Mutating a minibinder against a Leuconostoc ComF family protein

The starting design is a helical minibinder of 64 residues that sets its second and third helices, and the loop between them, against a ComF family protein from Leuconostoc. All structures and binding effects described here are computed, not measured.

Target sequence: MNNRPSLHHRALYQYNDAMRLFMQQYKFNCDYKLRKIFNRELINLVHTSDMDLVVAVPVSQHTMMTRGFNQVASLLEGIELTEALQVKVTKKIQQSHSNSRARMKREQPFSIIDEKIIEGQSILLVDDVYTTGSTLHHAADLLLAHGADSVKSISLAR

Starting binder: MTKEEIKQILKDIGLSDEDAKIVLEFYDNAKNPLYPTLTEEEIDEKVLAFINYIKQRAEKRKQQ

Predicted starting complex, target first:
């Protein structure tokens, strides 16, 4: 029996057509002005969470090269962020070795940058949209395994 | 602001029906958060900022 604690997550809004359209304009049309629309709300939610560190879900190096910014970090303008996670670069080898995928939601996409930064800390993870929660659960599991005291998460939408 | 006040603003600006619908959906969404963090005045400020964005986008399309 594995009794894994659930991740405490809060979202500001439902991920409805209005939010999907907003995210489309923000991420793909590079309308950086839109980053401020929800900034005050996210700042309020971060402060109410009362956590030691705030960690935005990282984007891959490929995404950074093509889009030019981390869309989550831009929404959090004015909040000090901790770089605790990075996206792994090892993906092609996994595909050649993984055919029985009934249990496959377990591939860890992240690695830790520095365990000393996170040890003993309460950590707030931030993402833009929560869908299945797989990304946030992987990040939380990794942080807890490497010494974080607790992990909670928030997003703009779910 | 009321929804009717917003409709009047959008009419005065002269937005297309499509752009006005986007603003009204944004307004309805702003009034119904899953986790409220804003006062009514702050919601009004946010909605007006979004209206200004949509207006500028519409003006840019006319200059093409």
């Amino acid at each position: 029996m594995n009794n894994r604690p659930s991740l405490h997550h809060r979202a500001l809004y439902q991920y409805n057509d209005a939010m999907r359209l907003f995210m489309q304009q923000y991420k793909f049309n590079c309308d950086y002005k839109l980053r401020k629309i929800f900034n005050r709300e996210l700042i309020n939610l971060v402060h109410t969470s009362d956590m030691d560190l705030v960690v935005a879900v990282p984007v891959s190096q490929h995404t950074m090269m093509t889009r030019g910014f981390n869309q989550v970090a831009s929404l959090l303008e004015g909040i000090e962020l901790t770089e605790a996670l990075q996206v792994k670069v090892t993906k092609k080898i996994q595909q050649s070795h993984s055919n029985s995928r009934a249990r496959m939601k377990r591939e860890q996409p992240f690695s830790i940058i520095d365990e000393k930064i996170i040890e003993g800390q309460s950590i707030l993870l931030v993402d833009d949209v929560y869908t299945t929660g797989s990304t946030l659960h992987h990040a939380a599991d990794l942080l807890l395994a490497h010494g974080a005291d607790s992990v909670k998460s928030i997003s703009l939408a779910r | 602001m009321t929804k009717e006040e917003i409709k009047q603003i959008l009419k005065d600006i002269g937005l297309s029906d499509e752009d006005a619908k986007i603003v009204l959906e944004f307004y309805d969404n702003a009034k119904n958060p899953l986790y409220p963090t804003l006062t009514e005045e702050e919601i009004d400020e946010k909605v007006l900022a979004f209206i200004n964005y949509i207006k500028q986008r519409a003006e840019k399309r006319k200059q093409q």

In the binder's loop, P33 and L34 rest on target Y13, L34 and Y35 form backbone hydrogen bonds with target L12, and Y35 reaches target R10. Helix 2 lays I22 and F26 against target L21 and I37. Helix 3 makes salt bridges, from E42 and E45 to target R40 and from K46 to target E41, while its Y53 and R57 hydrogen-bond to target D31 and Q25. Each step mutates the parent sequence, meaning the best design so far.

Step 1 makes Y27F+P36T+E42D+Y53M, and the variant is predicted to bind more tightly. Binder Y53 gives up its hydrogen bond to target D31, and the flexible methionine settles against target F22, Q25 and L34, a largely nonpolar patch that may suit it better. Binder T36 gains contact with target L12, D42 keeps the salt bridge to target R40, and position 27 stays off the interface. No mutation can be credited alone, and all are carried forward.

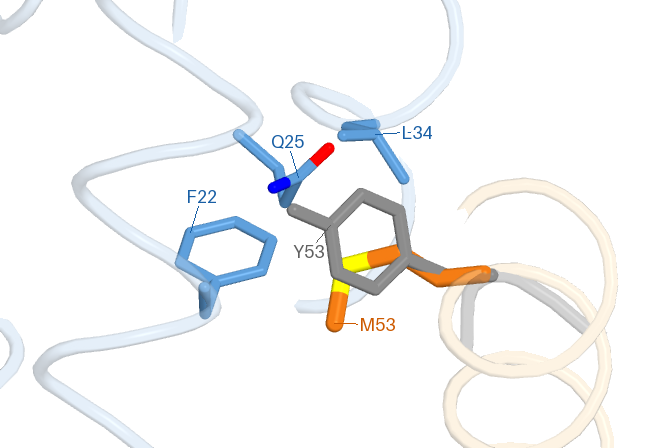
Y53M beside target F22, Q25 and L34, with the old side chain gray, the new one orange and target residues blue. The close-ups each come from a single predicted structure, whose polar contacts are dashed; the text follows the consensus of the predictions, so the two can differ.

Step 2, L34K+Y35D, is predicted to bind far more weakly. In the parent sequence, binder L34 lies along target A11 to Q14, and Y35 touches target R10 and L45. The variant cannot be placed reliably on the target, so its contacts are unknown. Putting charges where large uncharged side chains were nestled could be costly, since charged groups resist losing their water.

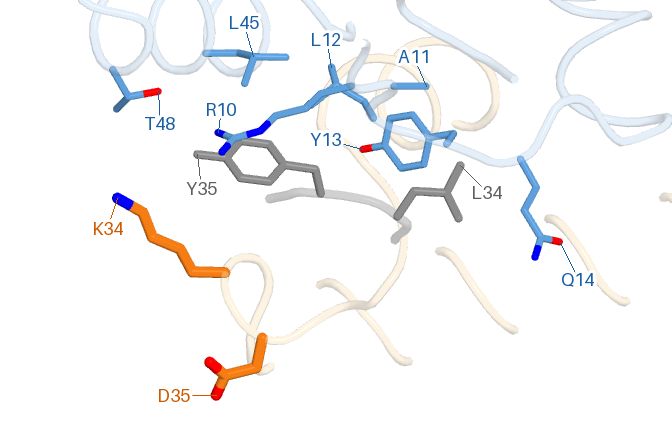
L34K+Y35D laid onto the parent's pose, with target R10 to Q14 and L45.

Step 3 tries E25R+Y35F+F50Y+I54L, and predicted binding is much weaker. Phenylalanine lacks the hydroxyl available to binder Y35 for bonding with target R10, and E25R reverses a charge beside target N16 and D17. The other mutations alter side chains lying on target A18, L21 and F22. Without a dependable model of the complex, the cause stays open.

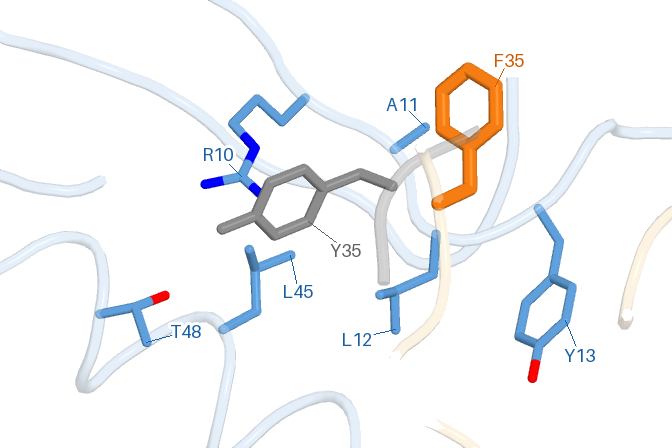
Y35F with target R10, L12 and L45.

With E25D+L34M+Y35F+K46A, step 4 is also expected to bind far more weakly. Alanine cannot reproduce the salt bridge from binder K46 to target E41, or its hydrogen bond to the backbone of target I37. The loop side chains facing target R10 to Q14 change too. Either disturbance could matter, but the new arrangement is too uncertain to tell.

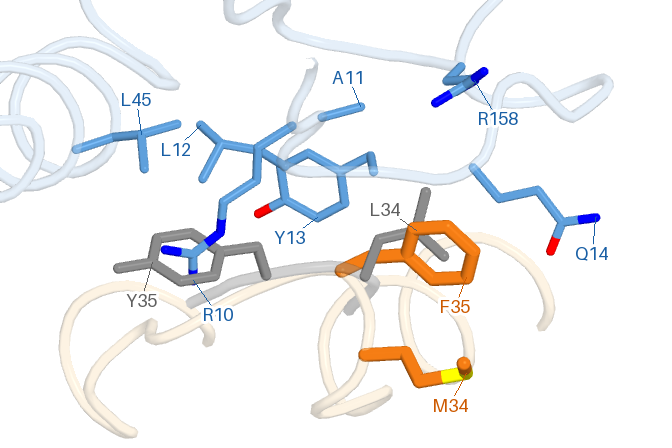
L34M+Y35F near target R10 to Q14, L45 and R158.

Step 5 introduces E25Y+L34A+L38M+K46S and sharply weakens predicted binding. No trustworthy structure emerges. Serine is too short to replace binder K46 against target F38 and E41, and alanine removes most of the surface that binder L34 offers target Y13, so lost packing and charge pairing are plausible causes.

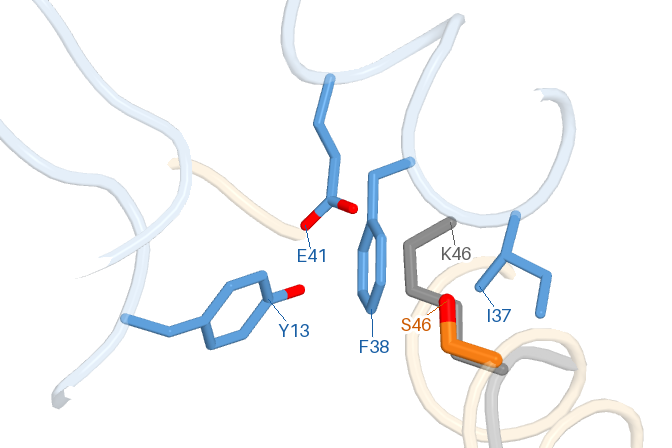
K46S laid onto the parent's pose, with target Y13, I37, F38 and E41.

Step 6, A30M+R57H, is predicted to bind more tightly. Binder A30 only grazes target Y13, whereas methionine reaches both Y13 and F38 of the target, apparently filling spare room beside their aromatic rings. Binder H57 gives up the arginine's contact with target L21 but hydrogen-bonds to target Q25. Either may supply the gain, which comes despite Y35 losing its hydrogen bond to target R10. Both join the parent sequence.

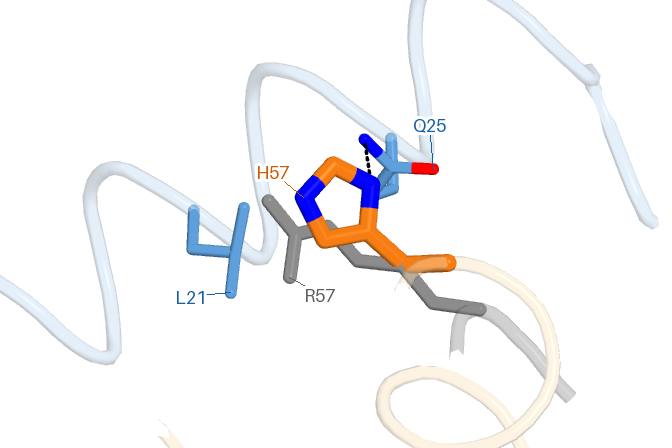
R57H with target L21 and Q25.

In step 7, P33M+L34I+D42W+H57S gives much weaker predicted binding. Tryptophan cannot keep the salt bridge from binder D42 to target R40, and serine may fall short of target Q25. Replacing the rigid P33 and moving the branch point of binder L34 could also reshape the loop over target Y13. These are inferences from the parent, since the variant has no clear placement.

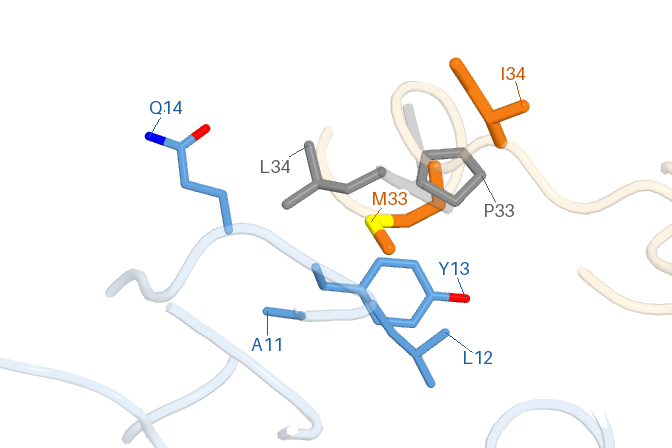
P33M+L34I laid onto the parent's pose, with target A11 to Q14.

Step 8 makes I22M+E25S+Y35D+T36N, and predicted binding is about the same. Binder D35 trades ring packing for a salt bridge with target R10, N36 hydrogen-bonds to target Y13 and E41, and M22 shifts from target L21 toward D17. Binder S25 bonds to target N16 in place of the neighbouring backbone. The parent sequence stays, but the tolerance of Y35D here points to L34K as the likelier problem in step 2.

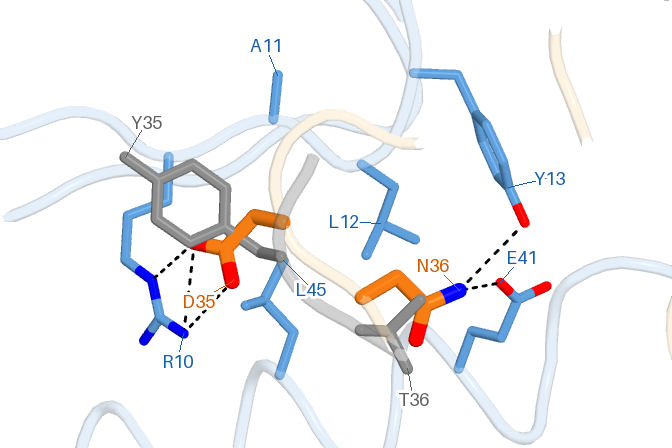
Y35D+T36N with target R10, L12, Y13 and E41.

Step 9, E25K+M30L+P33F+I54L, is predicted to bind far more weakly. In the parent, binder E25 hydrogen-bonds to the backbone of target D17 and A18 at the start of a helix, where exposed amide groups favor an acceptor. Lysine cannot play that part. However, binder positions 30 and 33 on target Y13 and position 54 on target L21 also change, and no reliable structure separates the effects.

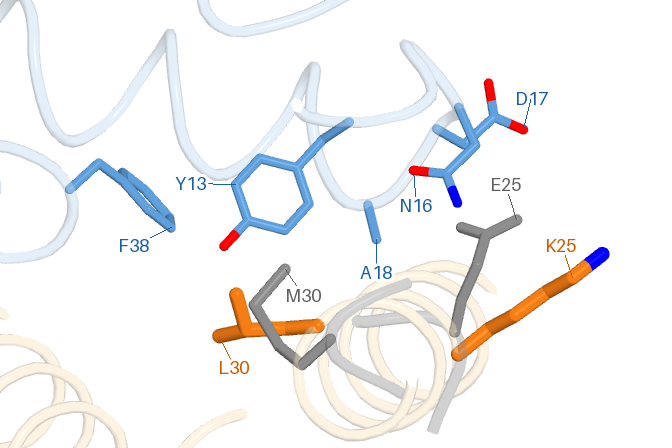
E25K+M30L with target Y13, N16, D17, A18 and F38.

Step 10 pairs M30V+P33L, and predicted binding falls steeply. Both original side chains lean on target Y13, and where their replacements sit is unresolved. Valine is shorter than methionine and less comfortable in a helix, while leucine frees a backbone that proline restrains. Either could loosen the fit around that ring.

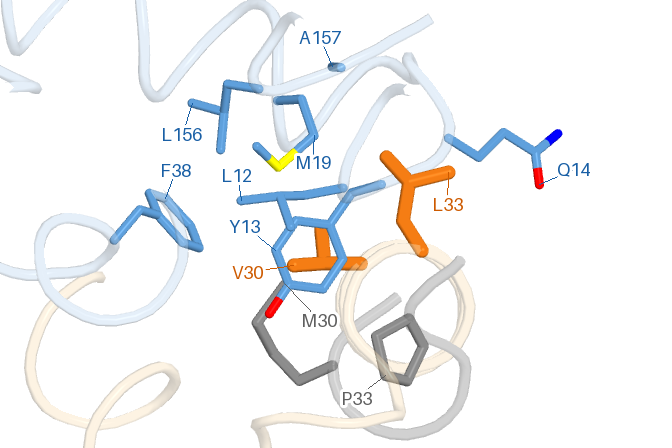
M30V+P33L laid onto the parent's pose, with target Y13, M19 and F38.

For step 11, E25K+P33L, the prediction is again much weaker binding. The complex is poorly defined even though binder M30 is retained. A lysine near target D17 might look attractive, but any benefit seems outweighed by losing the glutamate's hydrogen bonds, the proline on target Y13, or both.

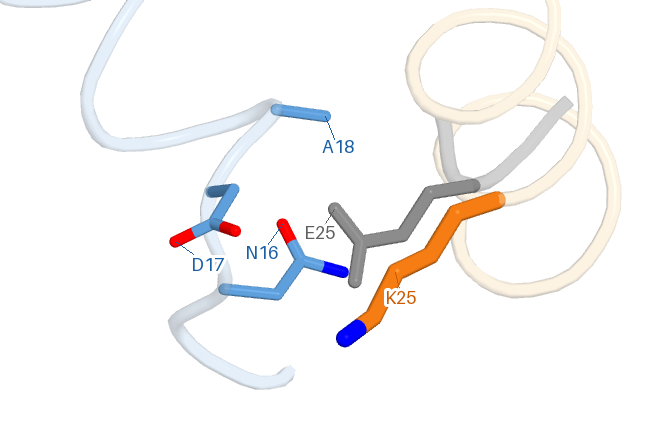
E25K laid onto the parent's pose, with target N16, D17 and A18.

Step 12 brings I22M+M30L+F50Y+Q56K and is predicted to bind more tightly. Binder Y50 keeps the phenylalanine's packing on target A18 and F22 and adds a hydrogen bond to the backbone of that A18. Binder K56 forms a salt bridge with target D31, where glutamine had no lasting partner. M22 extends its contact to target D17, while L30 keeps target Y13 but loses target F38. The added polar bonds may explain the gain, though none is isolated. The whole set is carried forward, and F50Y and M30L now look less likely to have caused the losses in steps 3 and 9.

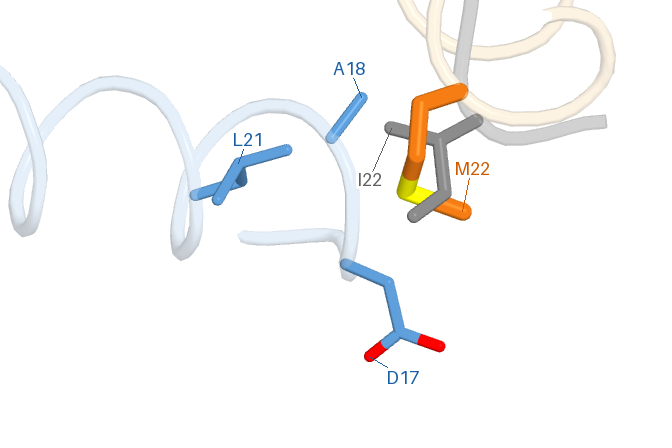
I22M with target D17, A18 and L21.

Step 13, H57I+K62R, leaves predicted binding essentially unchanged. Binder I57 loses the hydrogen bond to target Q25 but lies against target L21 and Q25, perhaps an even exchange. Position 62 has no persistent target contact with either side chain. Neither mutation is kept.

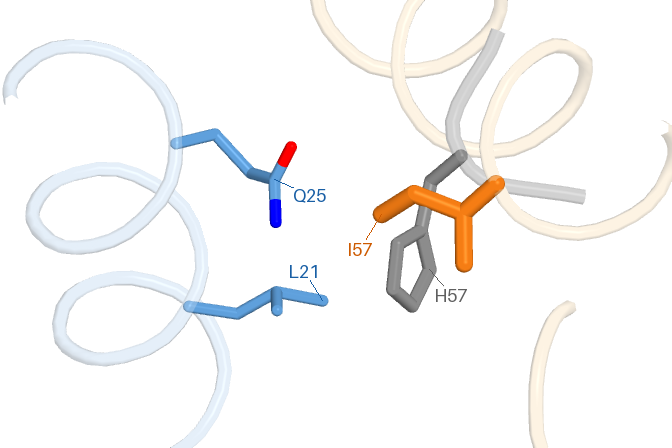
H57I with target L21 and Q25.

Step 14 makes P33S+T36S+A49L+M53R, which is predicted to bind far more weakly. Binder R53 leaves the methionine's place on target L21, F22 and Q25, gaining a salt bridge with target D31 but approaching the positive target K33. Binder S33, S36 and L49 still meet target Y13, E41 and I37 respectively, while E25 loses its bond to the backbone of target D17. Lost nonpolar packing and charge repulsion may outweigh the new salt bridge, and a looser loop could contribute.

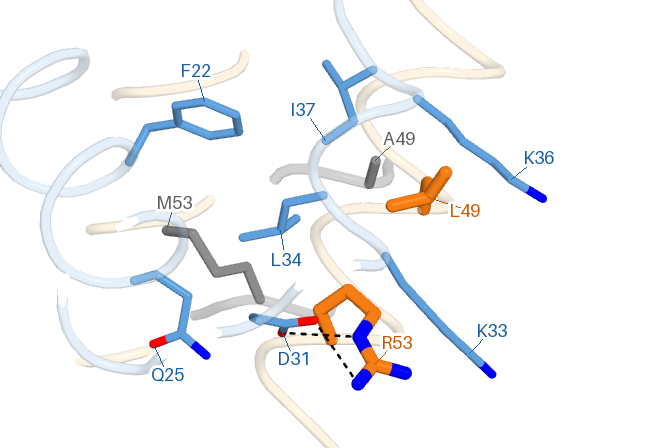
A49L+M53R with target F22, Q25, D31, K33, L34 and I37.

In step 15, F26P+L34Q+L38F+E45I greatly weakens predicted binding. Proline removes the binder ring that touches target F38 and probably distorts helix 2. Glutamine puts a polar group where binder L34 fits among target A11, Y13, Q14 and R158. The modelled complex is too uncertain to confirm either explanation.

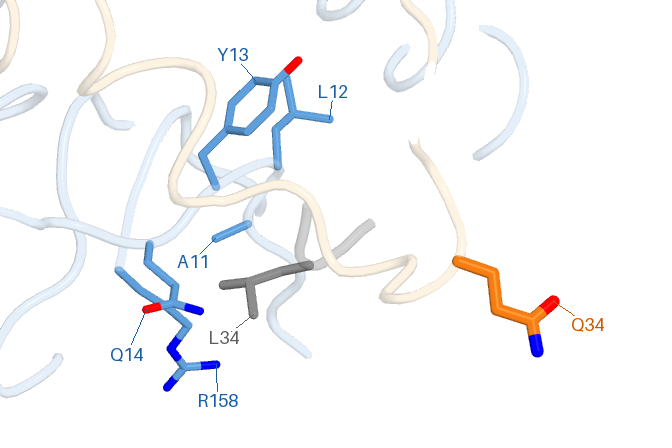
L34Q laid onto the parent's pose, with target A11 to Q14 and R158.

Step 16, Y35G+T36V+K56Q+H57R, is predicted to bind about as tightly as the parent sequence. Binder G35 loses the side-chain contacts with target R10 and L45 but makes backbone hydrogen bonds with target A11 and L12, suggesting that the main chain matters most here. V36 swaps a hydrogen bond to target E41 for broader packing, Q56 drops the salt bridge to target D31, and R57 regains target L21. Gains and losses may cancel, and the parent stays.

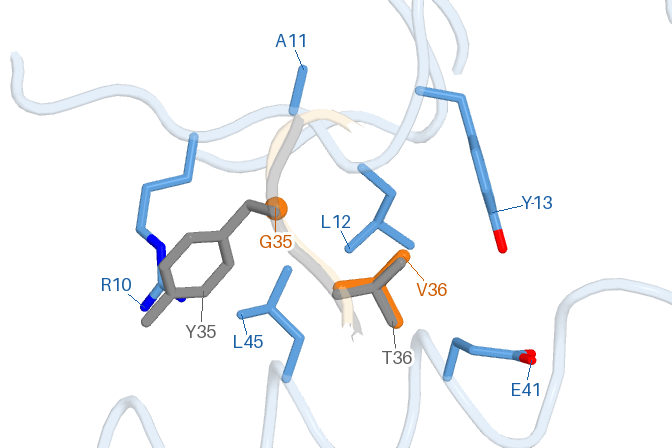
Y35G+T36V with target R10 to Y13, E41 and L45.

Step 17 tries F26L+L38M+A49I+M53H, and much weaker binding is predicted. Histidine brings a rigid, polar ring to the methionine's site on target L21, F22 and L34. Isoleucine may crowd target I37, and the other mutations alter side chains touching target Y13, F38 and E41. With no credible placement for the variant, these remain possibilities.

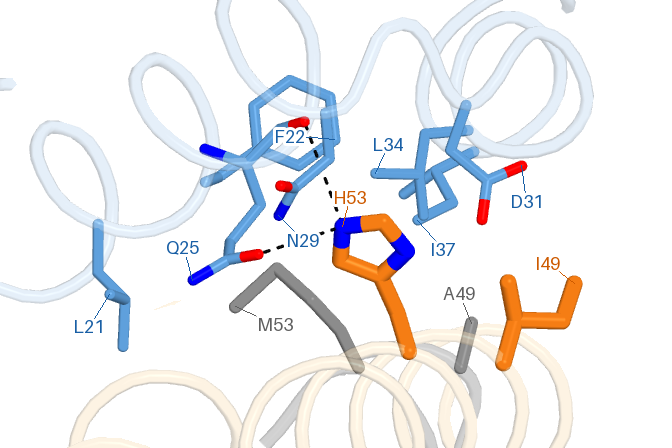
A49I+M53H with target L21, F22, Q25, L34 and I37.

The best design is therefore the one from step 12. It carries I22M+Y27F+A30L+P36T+E42D+F50Y+Y53M+Q56K+R57H, has a confidently modelled interface, and is predicted to bind far more tightly than the starting design.

Final binder: MTKEEIKQILKDIGLSDEDAKMVLEFFDNLKNPLYTTLTEEDIDEKVLAYINMIKKHAEKRKQQ

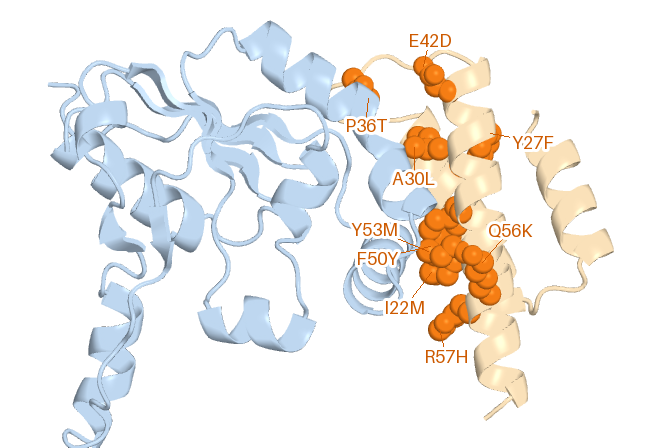
The whole final complex, with the target pale blue, the binder pale orange and side chains that differ from the start as orange spheres.

Since every step combines mutations, the lessons for single positions are inferences. The predictions favor a binder loop that pairs its backbone with target L12 and holds P33 and L34 against target Y13. Every variant that replaces either residue, even conservatively, is predicted to bind far more weakly. Binder positions 35 and 36 are more forgiving, with aspartate or glycine tolerated at 35, although both variants containing Y35F fare poorly.

On the binder's helices, the predictions favor methionine or leucine at 30 against target Y13, methionine at 53 against target F22 and L34, and an aromatic ring at 50 over target A18 and F22. Around this packing they favor matched polar partners: a hydrogen-bond acceptor such as glutamate or serine at 25 near target N16 to A18, an acid at 42 for target R40, and lysine at 46 for target E41. Lysine at 56 suits target D31 but appears dispensable, and position 57 accepts histidine, isoleucine or arginine. The changes to avoid are those that recur in large predicted losses: replacing binder P33, L34 or L38, shortening K46, putting a positive charge at 25, or combining a bulkier residue at 49 with arginine or histidine at 53.